Interviewer: The target is the addiction module toxin RelE: MILQQTKAFRRDSSKLKLSDKYFTKLIEYLYLLSQNKPLPPEARDHALIGDWADFRECHISSDVLLIYQMVDVNVVKLVRIGSHSQLFK

The starting minibinder is: FSKQETFFFFMLLKMLERLYKKAKDKKDPKEFLKEATKAIELVAKDGLLSVEMVQALQQLVHAIANGNIEIAKKELKKLKKLEKKAKKKNQ

Co-folded model of the target and the binder:
Amino acid sequence: MILQQTKAFRRDSSKLKLSDKYFTKLIEYLYLLSQNKPLPPEARDHALIGDWADFRECHISSDVLLIYQMVDVNVVKLVRIGSHSQLFK
Amino acid sequence: FSKQETFFFFMLLKMLERLYKKAKDKKDPKEFLKEATKAIELVAKDGLLSVEMVQALQQLVHAIANGNIEIAKKELKKLKKLEKKAKKKNQ
């Protein structure tokens, strides 16, 4: 799997403040996605519905979500990262 | 360097900059050292980092683990040069 970043994800990333342990968790989840491997249960990884039906969400922490999309056979698009209130205003 | 190697290298470099700051500020970095070592090994095992990138990251981790802040500063400068090289290659 190839990880691609959207422009919005790059902006979100530059503003993101994570504690040290959640930085490690983010790297682990991105690694697992790059290998097409399942995320651990605590990520609560799931498909979104409605207008977001082609997107998935996982939880880096209680406050920080990663929104991503599986595109083509071999691409994971990193769409957004941040708090629920920041992403779903 | 590939875009994938560059992506993970930048993520790990951000992690190690935070680790360096903890050590410089005389905060105990021990738990975060463990996490950084684990993250480097995880990403390196499937060839998602070049050998040059792995070596540079590990040298900074080792310098911090030994309490050698001046060496850690030099290793961080080397990593920043490698970051610039990786950015140029992927433009």

Designer: All structures and outcomes here are computational predictions, judged at the binding interface rather than measured.

Interviewer: The first step makes F8->Q and L48->N in the binder. What happens?

Designer: F8, in helix 1, rests against target L3, L30, Y31 and S34, and loop residue L48 also meets Y31. Predicted binding is greatly reduced, with no reliable bound arrangement. Polar amides are probably poor cover for this largely hydrophobic patch.

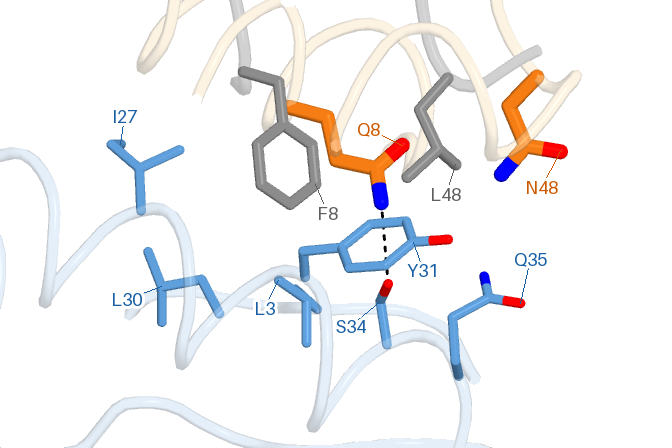
F8->Q and L48->N near target L3, L30, Y31 and S34, with old side chains gray, new ones orange and target residues blue. Here and below, any dashes link polar atoms that lie close in one sampled model; the text follows the consensus of the predictions, so the two can differ.

Interviewer: What about F7->A with A39->K?

Designer: F7, in helix 1, contacts target L3, Q5, L30 and L78, while A39, in helix 2, grazes target I27. The result is a predicted loss, and the binder's placement becomes uncertain. Removing the ring may leave a gap, though the lysine could also contribute.

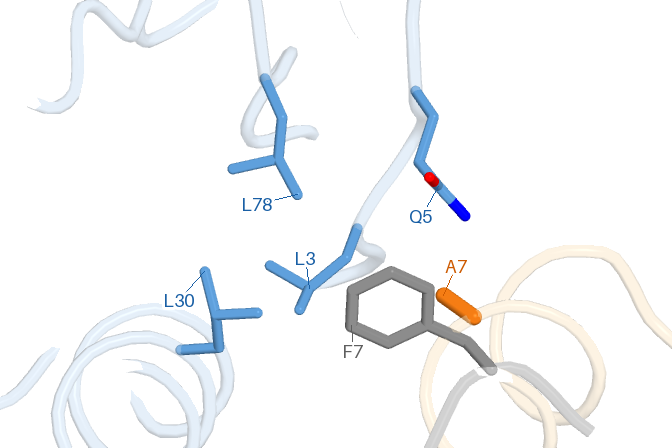
F7->A beside target L3, Q5, L30 and L78.

Interviewer: And Q4->H with E35->F?

Designer: Q4, in helix 1, hydrogen-bonds to the target's M1 backbone, and E35, in helix 2, touches target T24. Predicted binding is reduced. Histidine adds a bond to the target's L3 backbone and contact with I2, and phenylalanine reaches its K21 and T24, so the contacts don't explain the loss.

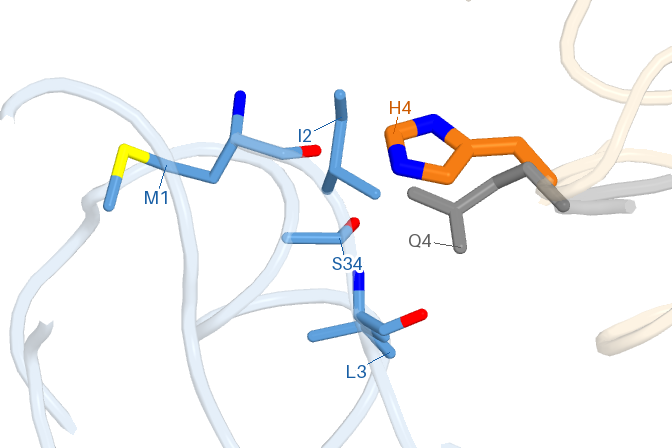
Q4->H beside target M1, I2 and L3.

Interviewer: How do F8->L and E35->Q fare?

Designer: F8 covers the target patch around L30 and Y31, and E35 meets target T24. This is a predicted loss. Glutamine keeps its contact, but leucine only brushes target L3 and L30, and binder M15 and L42 lose target T24 and E28, respectively. Leucine seems too small to replace the ring.

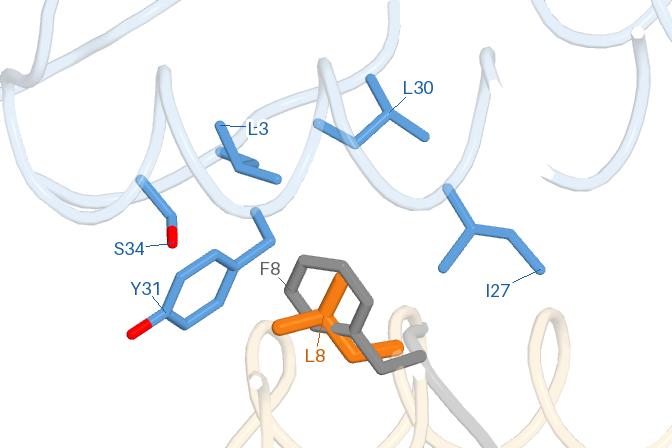
F8->L near target L3, L30, Y31 and S34.

Interviewer: Suppose F8->L comes with R18->D instead?

Designer: F8 fills that same patch. R18, in helix 1, forms a salt bridge with target D20, bonds to the target's L18 backbone and leans on its F23. The predicted loss is large, leaving no dependable pose. Aspartate would probably repel D20, compounding the missing ring.

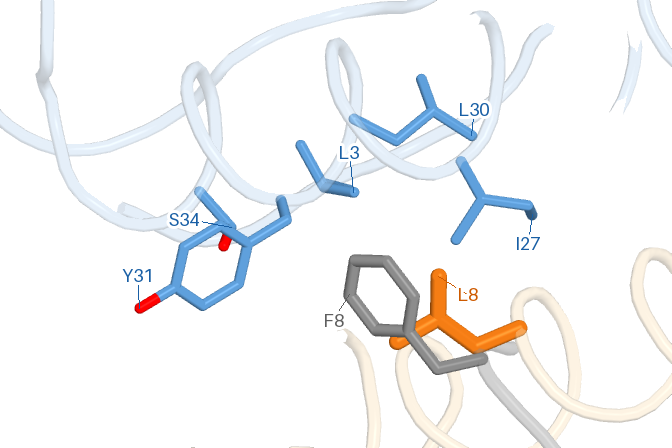
F8->L with target L3, I27, L30 and Y31.

Interviewer: What do F8->V and D46->S do?

Designer: Both old residues touch target Y31; D46, in helix 2, hydrogen-bonds to it and also meets target Q35. Predicted binding is reduced. Valine only skims target I27, and serine touches Y31 without the bond. The binder shifts, gaining contacts at target D20 and T24 that apparently fail to compensate.

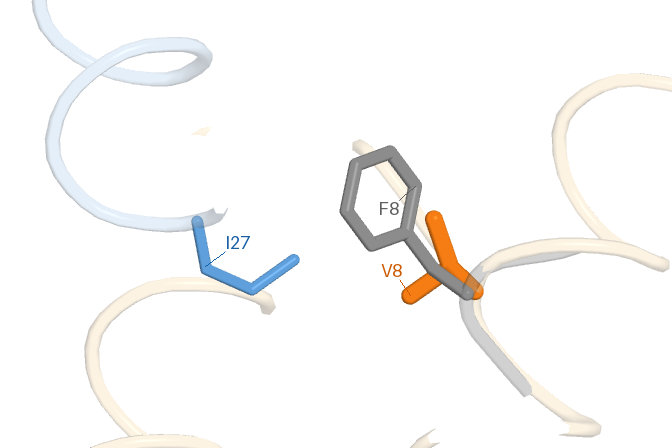
F8->V beside target I27, with the old binder laid onto the new pose.

Interviewer: And L42->E with D46->L?

Designer: L42, in helix 2, lies against target E28 and Y31, and D46 bonds to that tyrosine. Predicted binding is sharply reduced, and no clear placement emerges. Glutamate would face a like charge at E28, and leucine cannot supply the hydrogen bond; either could matter.

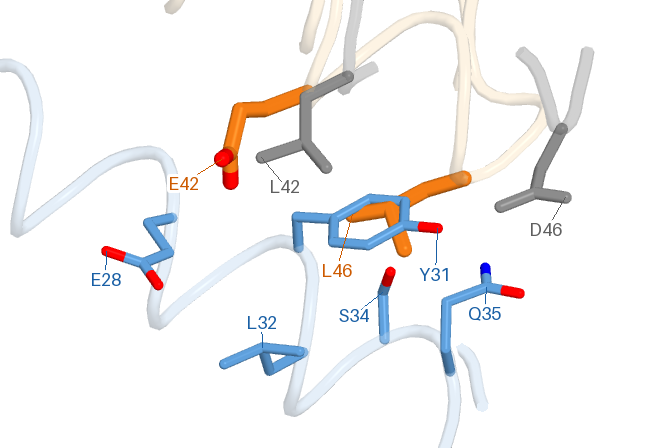
L42->E and D46->L laid onto the earlier pose, near target E28, Y31 and Q35.

Interviewer: What comes of M15->L and E35->K?

Designer: M15, in helix 1, contacts target T24 and I27, and E35 also meets T24. The predicted gain is large, so this replaces the start as the parent sequence. Leucine keeps both contacts and adds target F23, while lysine hardly reaches T24. Leucine may fit this hydrophobic surface more snugly, but the charge reversal could also help.

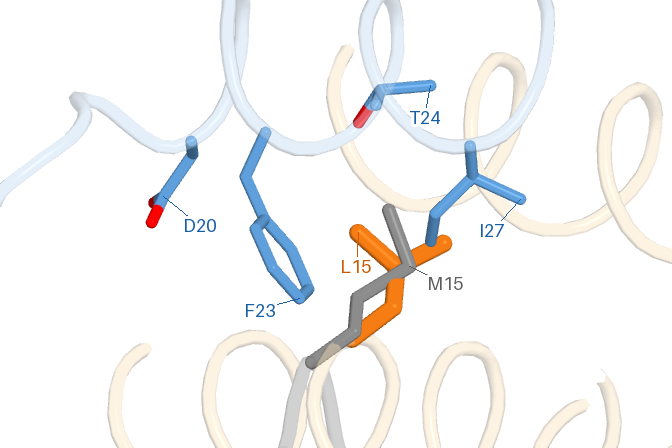
M15->L beside target F23, T24 and I27.

Interviewer: From that parent, what about M11->V and F32->Y?

Designer: M11, in helix 1, sits against target F23, L26 and I27, and F32, in helix 2, against target D20. A large predicted loss follows. Tyrosine adds target T24, but valine retains only I27. Short and branched near the backbone, valine probably underfills the site and suits the helix less.

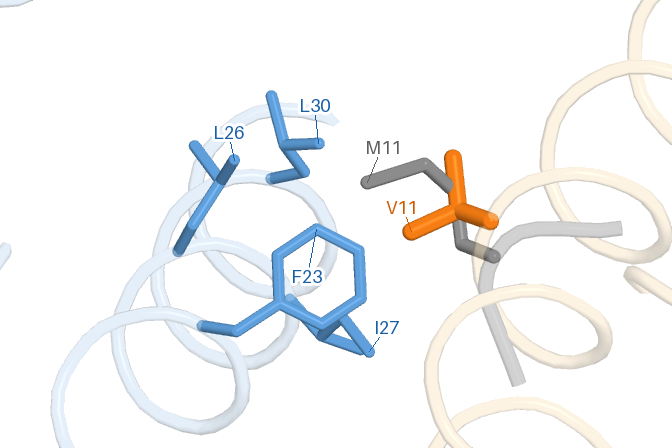
M11->V near target F23, L26 and I27.

Interviewer: How about L15->I with L48->M?

Designer: L15 touches target F23, T24 and I27, and L48 meets target Y31. Predicted binding is greatly reduced. Isoleucine keeps the same partners, but methionine only grazes target Y31, S34 and Q35, and binder R18 loses its packing against target D20. Looser cover of Y31 or isoleucine's weaker helix preference may be responsible.

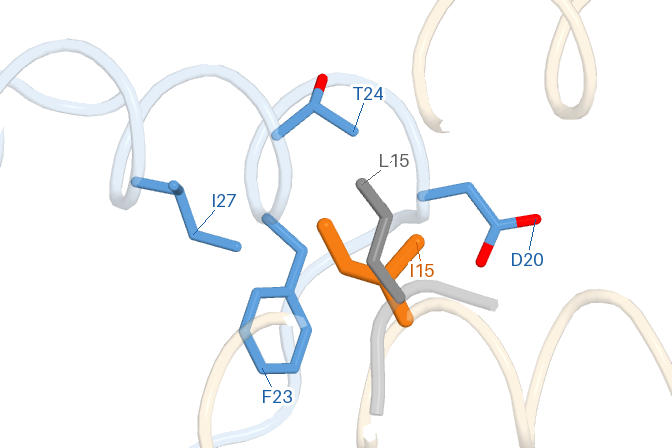
L15->I beside target F23, T24 and I27.

Interviewer: And F32->R with K35->L?

Designer: F32 rests on target D20, while K35 skims target T24. The pair gives a predicted loss. Arginine gains a salt bridge to D20 and leucine contacts target K21 and T24, while binder L15 loses T24. These contacts offer no clear explanation.

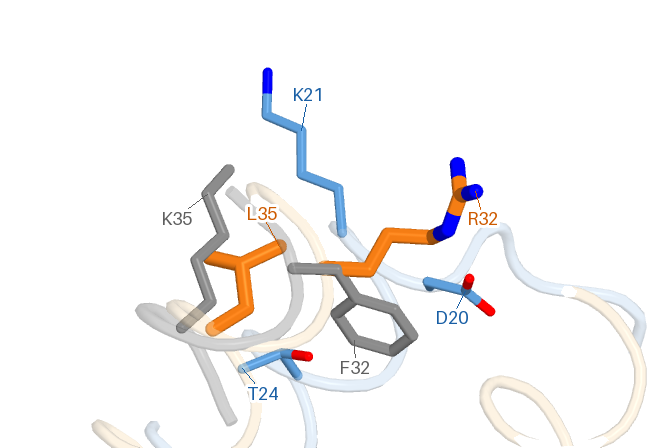
F32->R and K35->L near target D20, K21 and T24.

Interviewer: The next step combines L12->R, K14->F and V43->A. What happens?

Designer: In helix 1, L12 contacts target I27 and K14 contacts target F23; V43, in helix 2, meets target Y31. Predicted binding is much reduced, without a trustworthy pose. Placing arginine's charge against hydrophobic I27 is a plausible cause, though the three effects can't be separated.

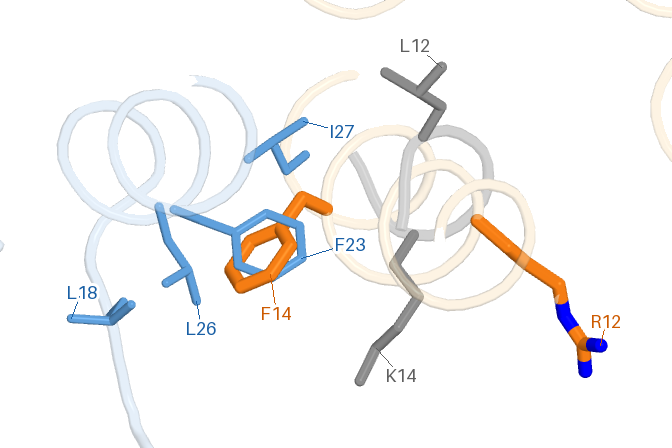
L12->R and K14->F laid onto the earlier pose, near target F23 and I27.

Interviewer: What about F8->S and L12->E?

Designer: F8 covers target L3, L30, Y31 and S34, and L12 covers target I27. There is a large predicted loss, and the model cannot place the binder reliably. A small hydroxyl group and a carboxylate likely strip away needed hydrophobic packing.

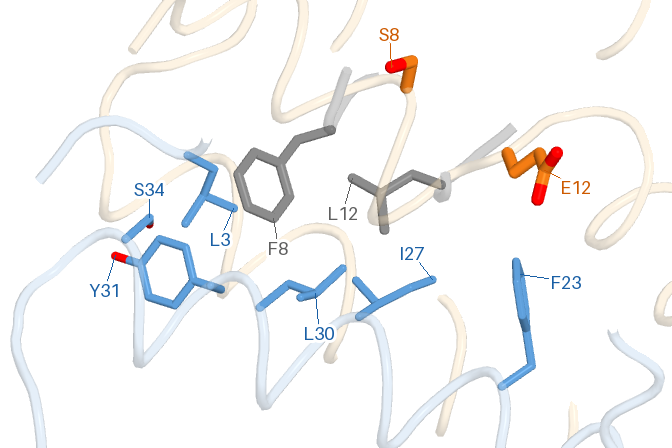
F8->S and L12->E laid onto the earlier pose, near target L3, I27, L30 and Y31.

Interviewer: How do Q4->T, M11->L and A39->L fare?

Designer: In this parent, Q4 bonds to the target backbone at M1 and L3, M11 contacts target F23, L26 and I27, and A39 brushes target T24 and E28. Predicted binding is improved, and all three substitutions enter the parent sequence. Threonine only grazes target I2 and L3, binder L11 keeps F23 and I27, and binder L39 settles against target I27 and E28. Filling the space alanine leaves may outweigh the lost bonds, though no substitution is isolated.

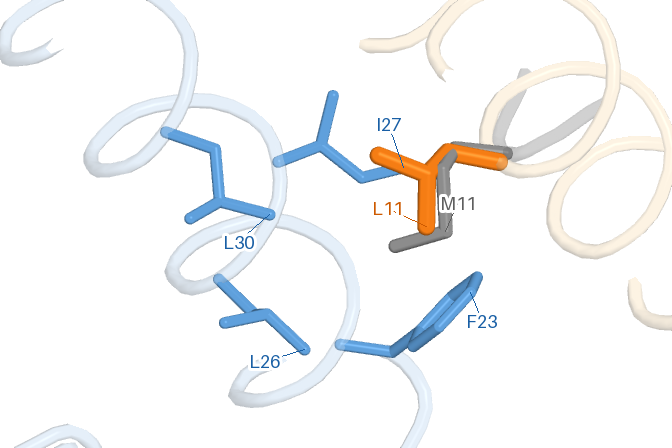
M11->L beside target F23, L26 and I27.

Interviewer: And R18->L with K22->N?

Designer: Both helix 1 residues form salt bridges with target D20, and R18 also engages target L18 and F23. Predicted binding is reduced. Leucine merely touches D20 and asparagine hydrogen-bonds to it, suggesting that neutral contacts don't replace charge pairing here.

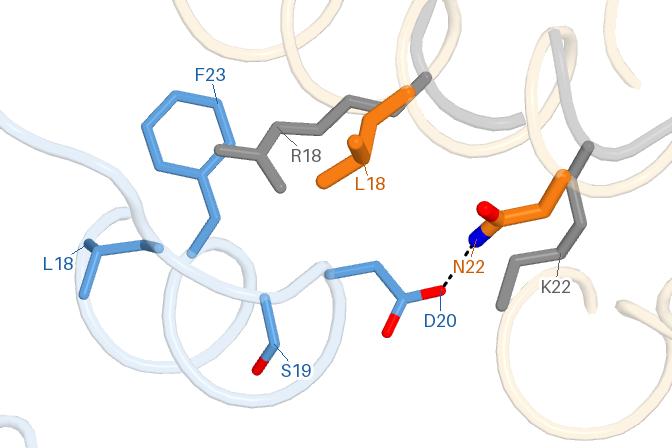
R18->L and K22->N near target L18, D20 and F23.

Interviewer: What follows from L11->W and D46->T?

Designer: L11 lies on target F23 and I27, and D46 bonds to target Y31. The predicted loss is large. The binder adopts a different pose, with tryptophan against target L16, K17, L18 and F23, and threonine against target L30 and Y31 without the bond. Tryptophan may be too bulky for the original site.

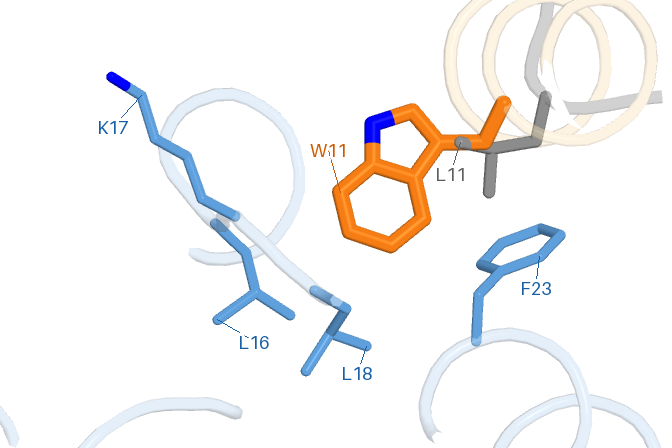
L11->W near target L16, K17, L18 and F23, with the old binder laid onto the new pose.

Interviewer: What about F8->D, L12->A and R18->L together?

Designer: F8 meets the target's L30 and Y31 patch, L12 its I27, and R18 its L18, D20 and F23. Predicted binding is heavily reduced, with no convincing bound position. The design probably gives up hydrophobic packing and a salt bridge at once.

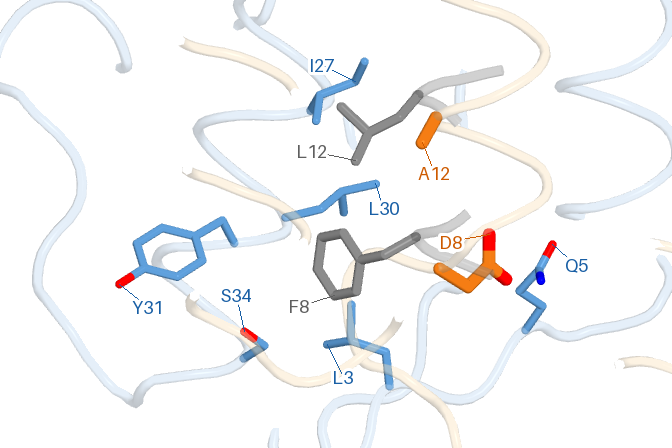
F8->D and L12->A laid onto the earlier pose, near target L3, I27, L30 and Y31.

Interviewer: And F7->Y with R18->V?

Designer: F7 nestles among target L3, Q5, L30 and L78, while R18 pairs with target D20. This brings a large predicted loss. Tyrosine keeps only Q5 and L30, and valine scarcely reaches D20, although binder T4 gains a bond to the target backbone. The hydroxyl may suit the leucine-lined site poorly, and the missing salt bridge likely costs too.

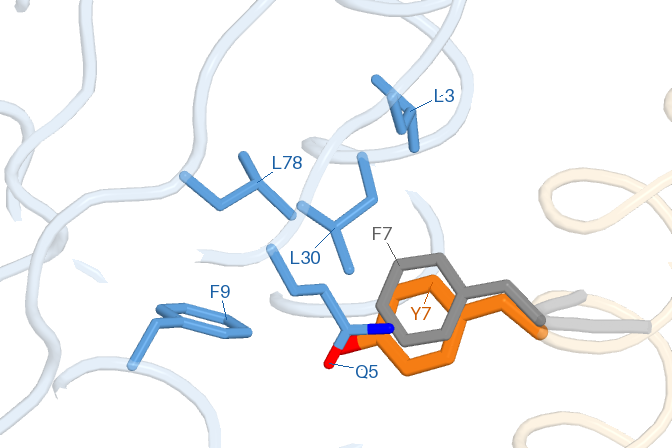
F7->Y among target L3, Q5, L30 and L78.

Interviewer: What do F1->N and K87->I do?

Designer: Neither F1, at the binder's N-terminus, nor K87, in helix 4, touches the target consistently. The step yields a predicted gain and becomes the parent sequence. Asparagine contacts target I2, and binder T4 now rests on target L3 and bonds to its backbone. Isoleucine makes no steady contact. The terminus may seat better, though an indirect effect of K87->I remains possible.

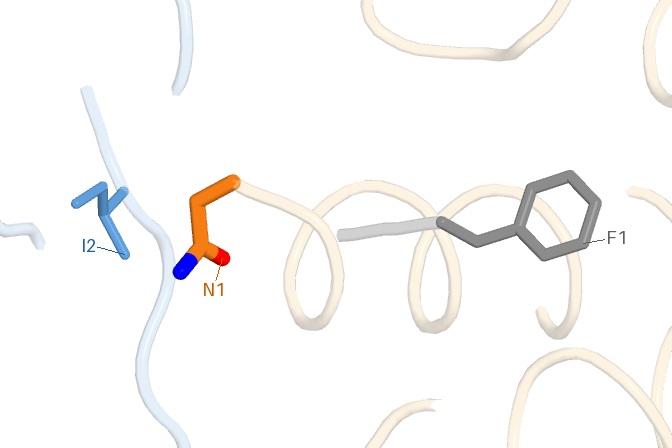
F1->N beside target I2, with the old binder laid onto the new pose.

Interviewer: Which design is best overall?

Designer: It carries F1->N, Q4->T, M11->L, M15->L, E35->K, A39->L and K87->I, with a confidently modelled interface and greatly improved predicted binding over the start: NSKTETFFFFLLLKLLERLYKKAKDKKDPKEFLKKATKLIELVAKDGLLSVEMVQALQQLVHAIANGNIEIAKKELKKLKKLEKKAIKKNQ

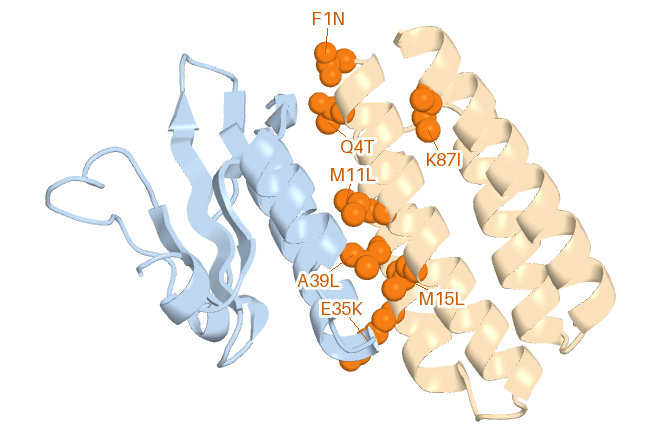
The final complex, with the target pale blue, the binder pale orange and side chains that differ from the start as orange spheres.

Interviewer: What does this target want from a binder?

Designer: The substitutions come in groups, so individual preferences are inferences. The predictions favor a hydrophobic face on binder helix 1: phenylalanines at 7 and 8 against the target's L3 and L30 region, and leucines at 11, 12 and 15 over its F23 and I27. Binder L39 and L42 extend that face along the target helix.

Around it, they favor positive binder residues at 18 and 22 facing target D20, binder D46 bonding to target Y31 with binder L48 alongside, and small polar N1 and T4 beside the target's first strand. They disfavor shrinking the binder's F7 or F8 or making them polar, placing charge at 12 or 42, using valine or tryptophan at 11, and giving up the helix 1 salt bridges to target D20.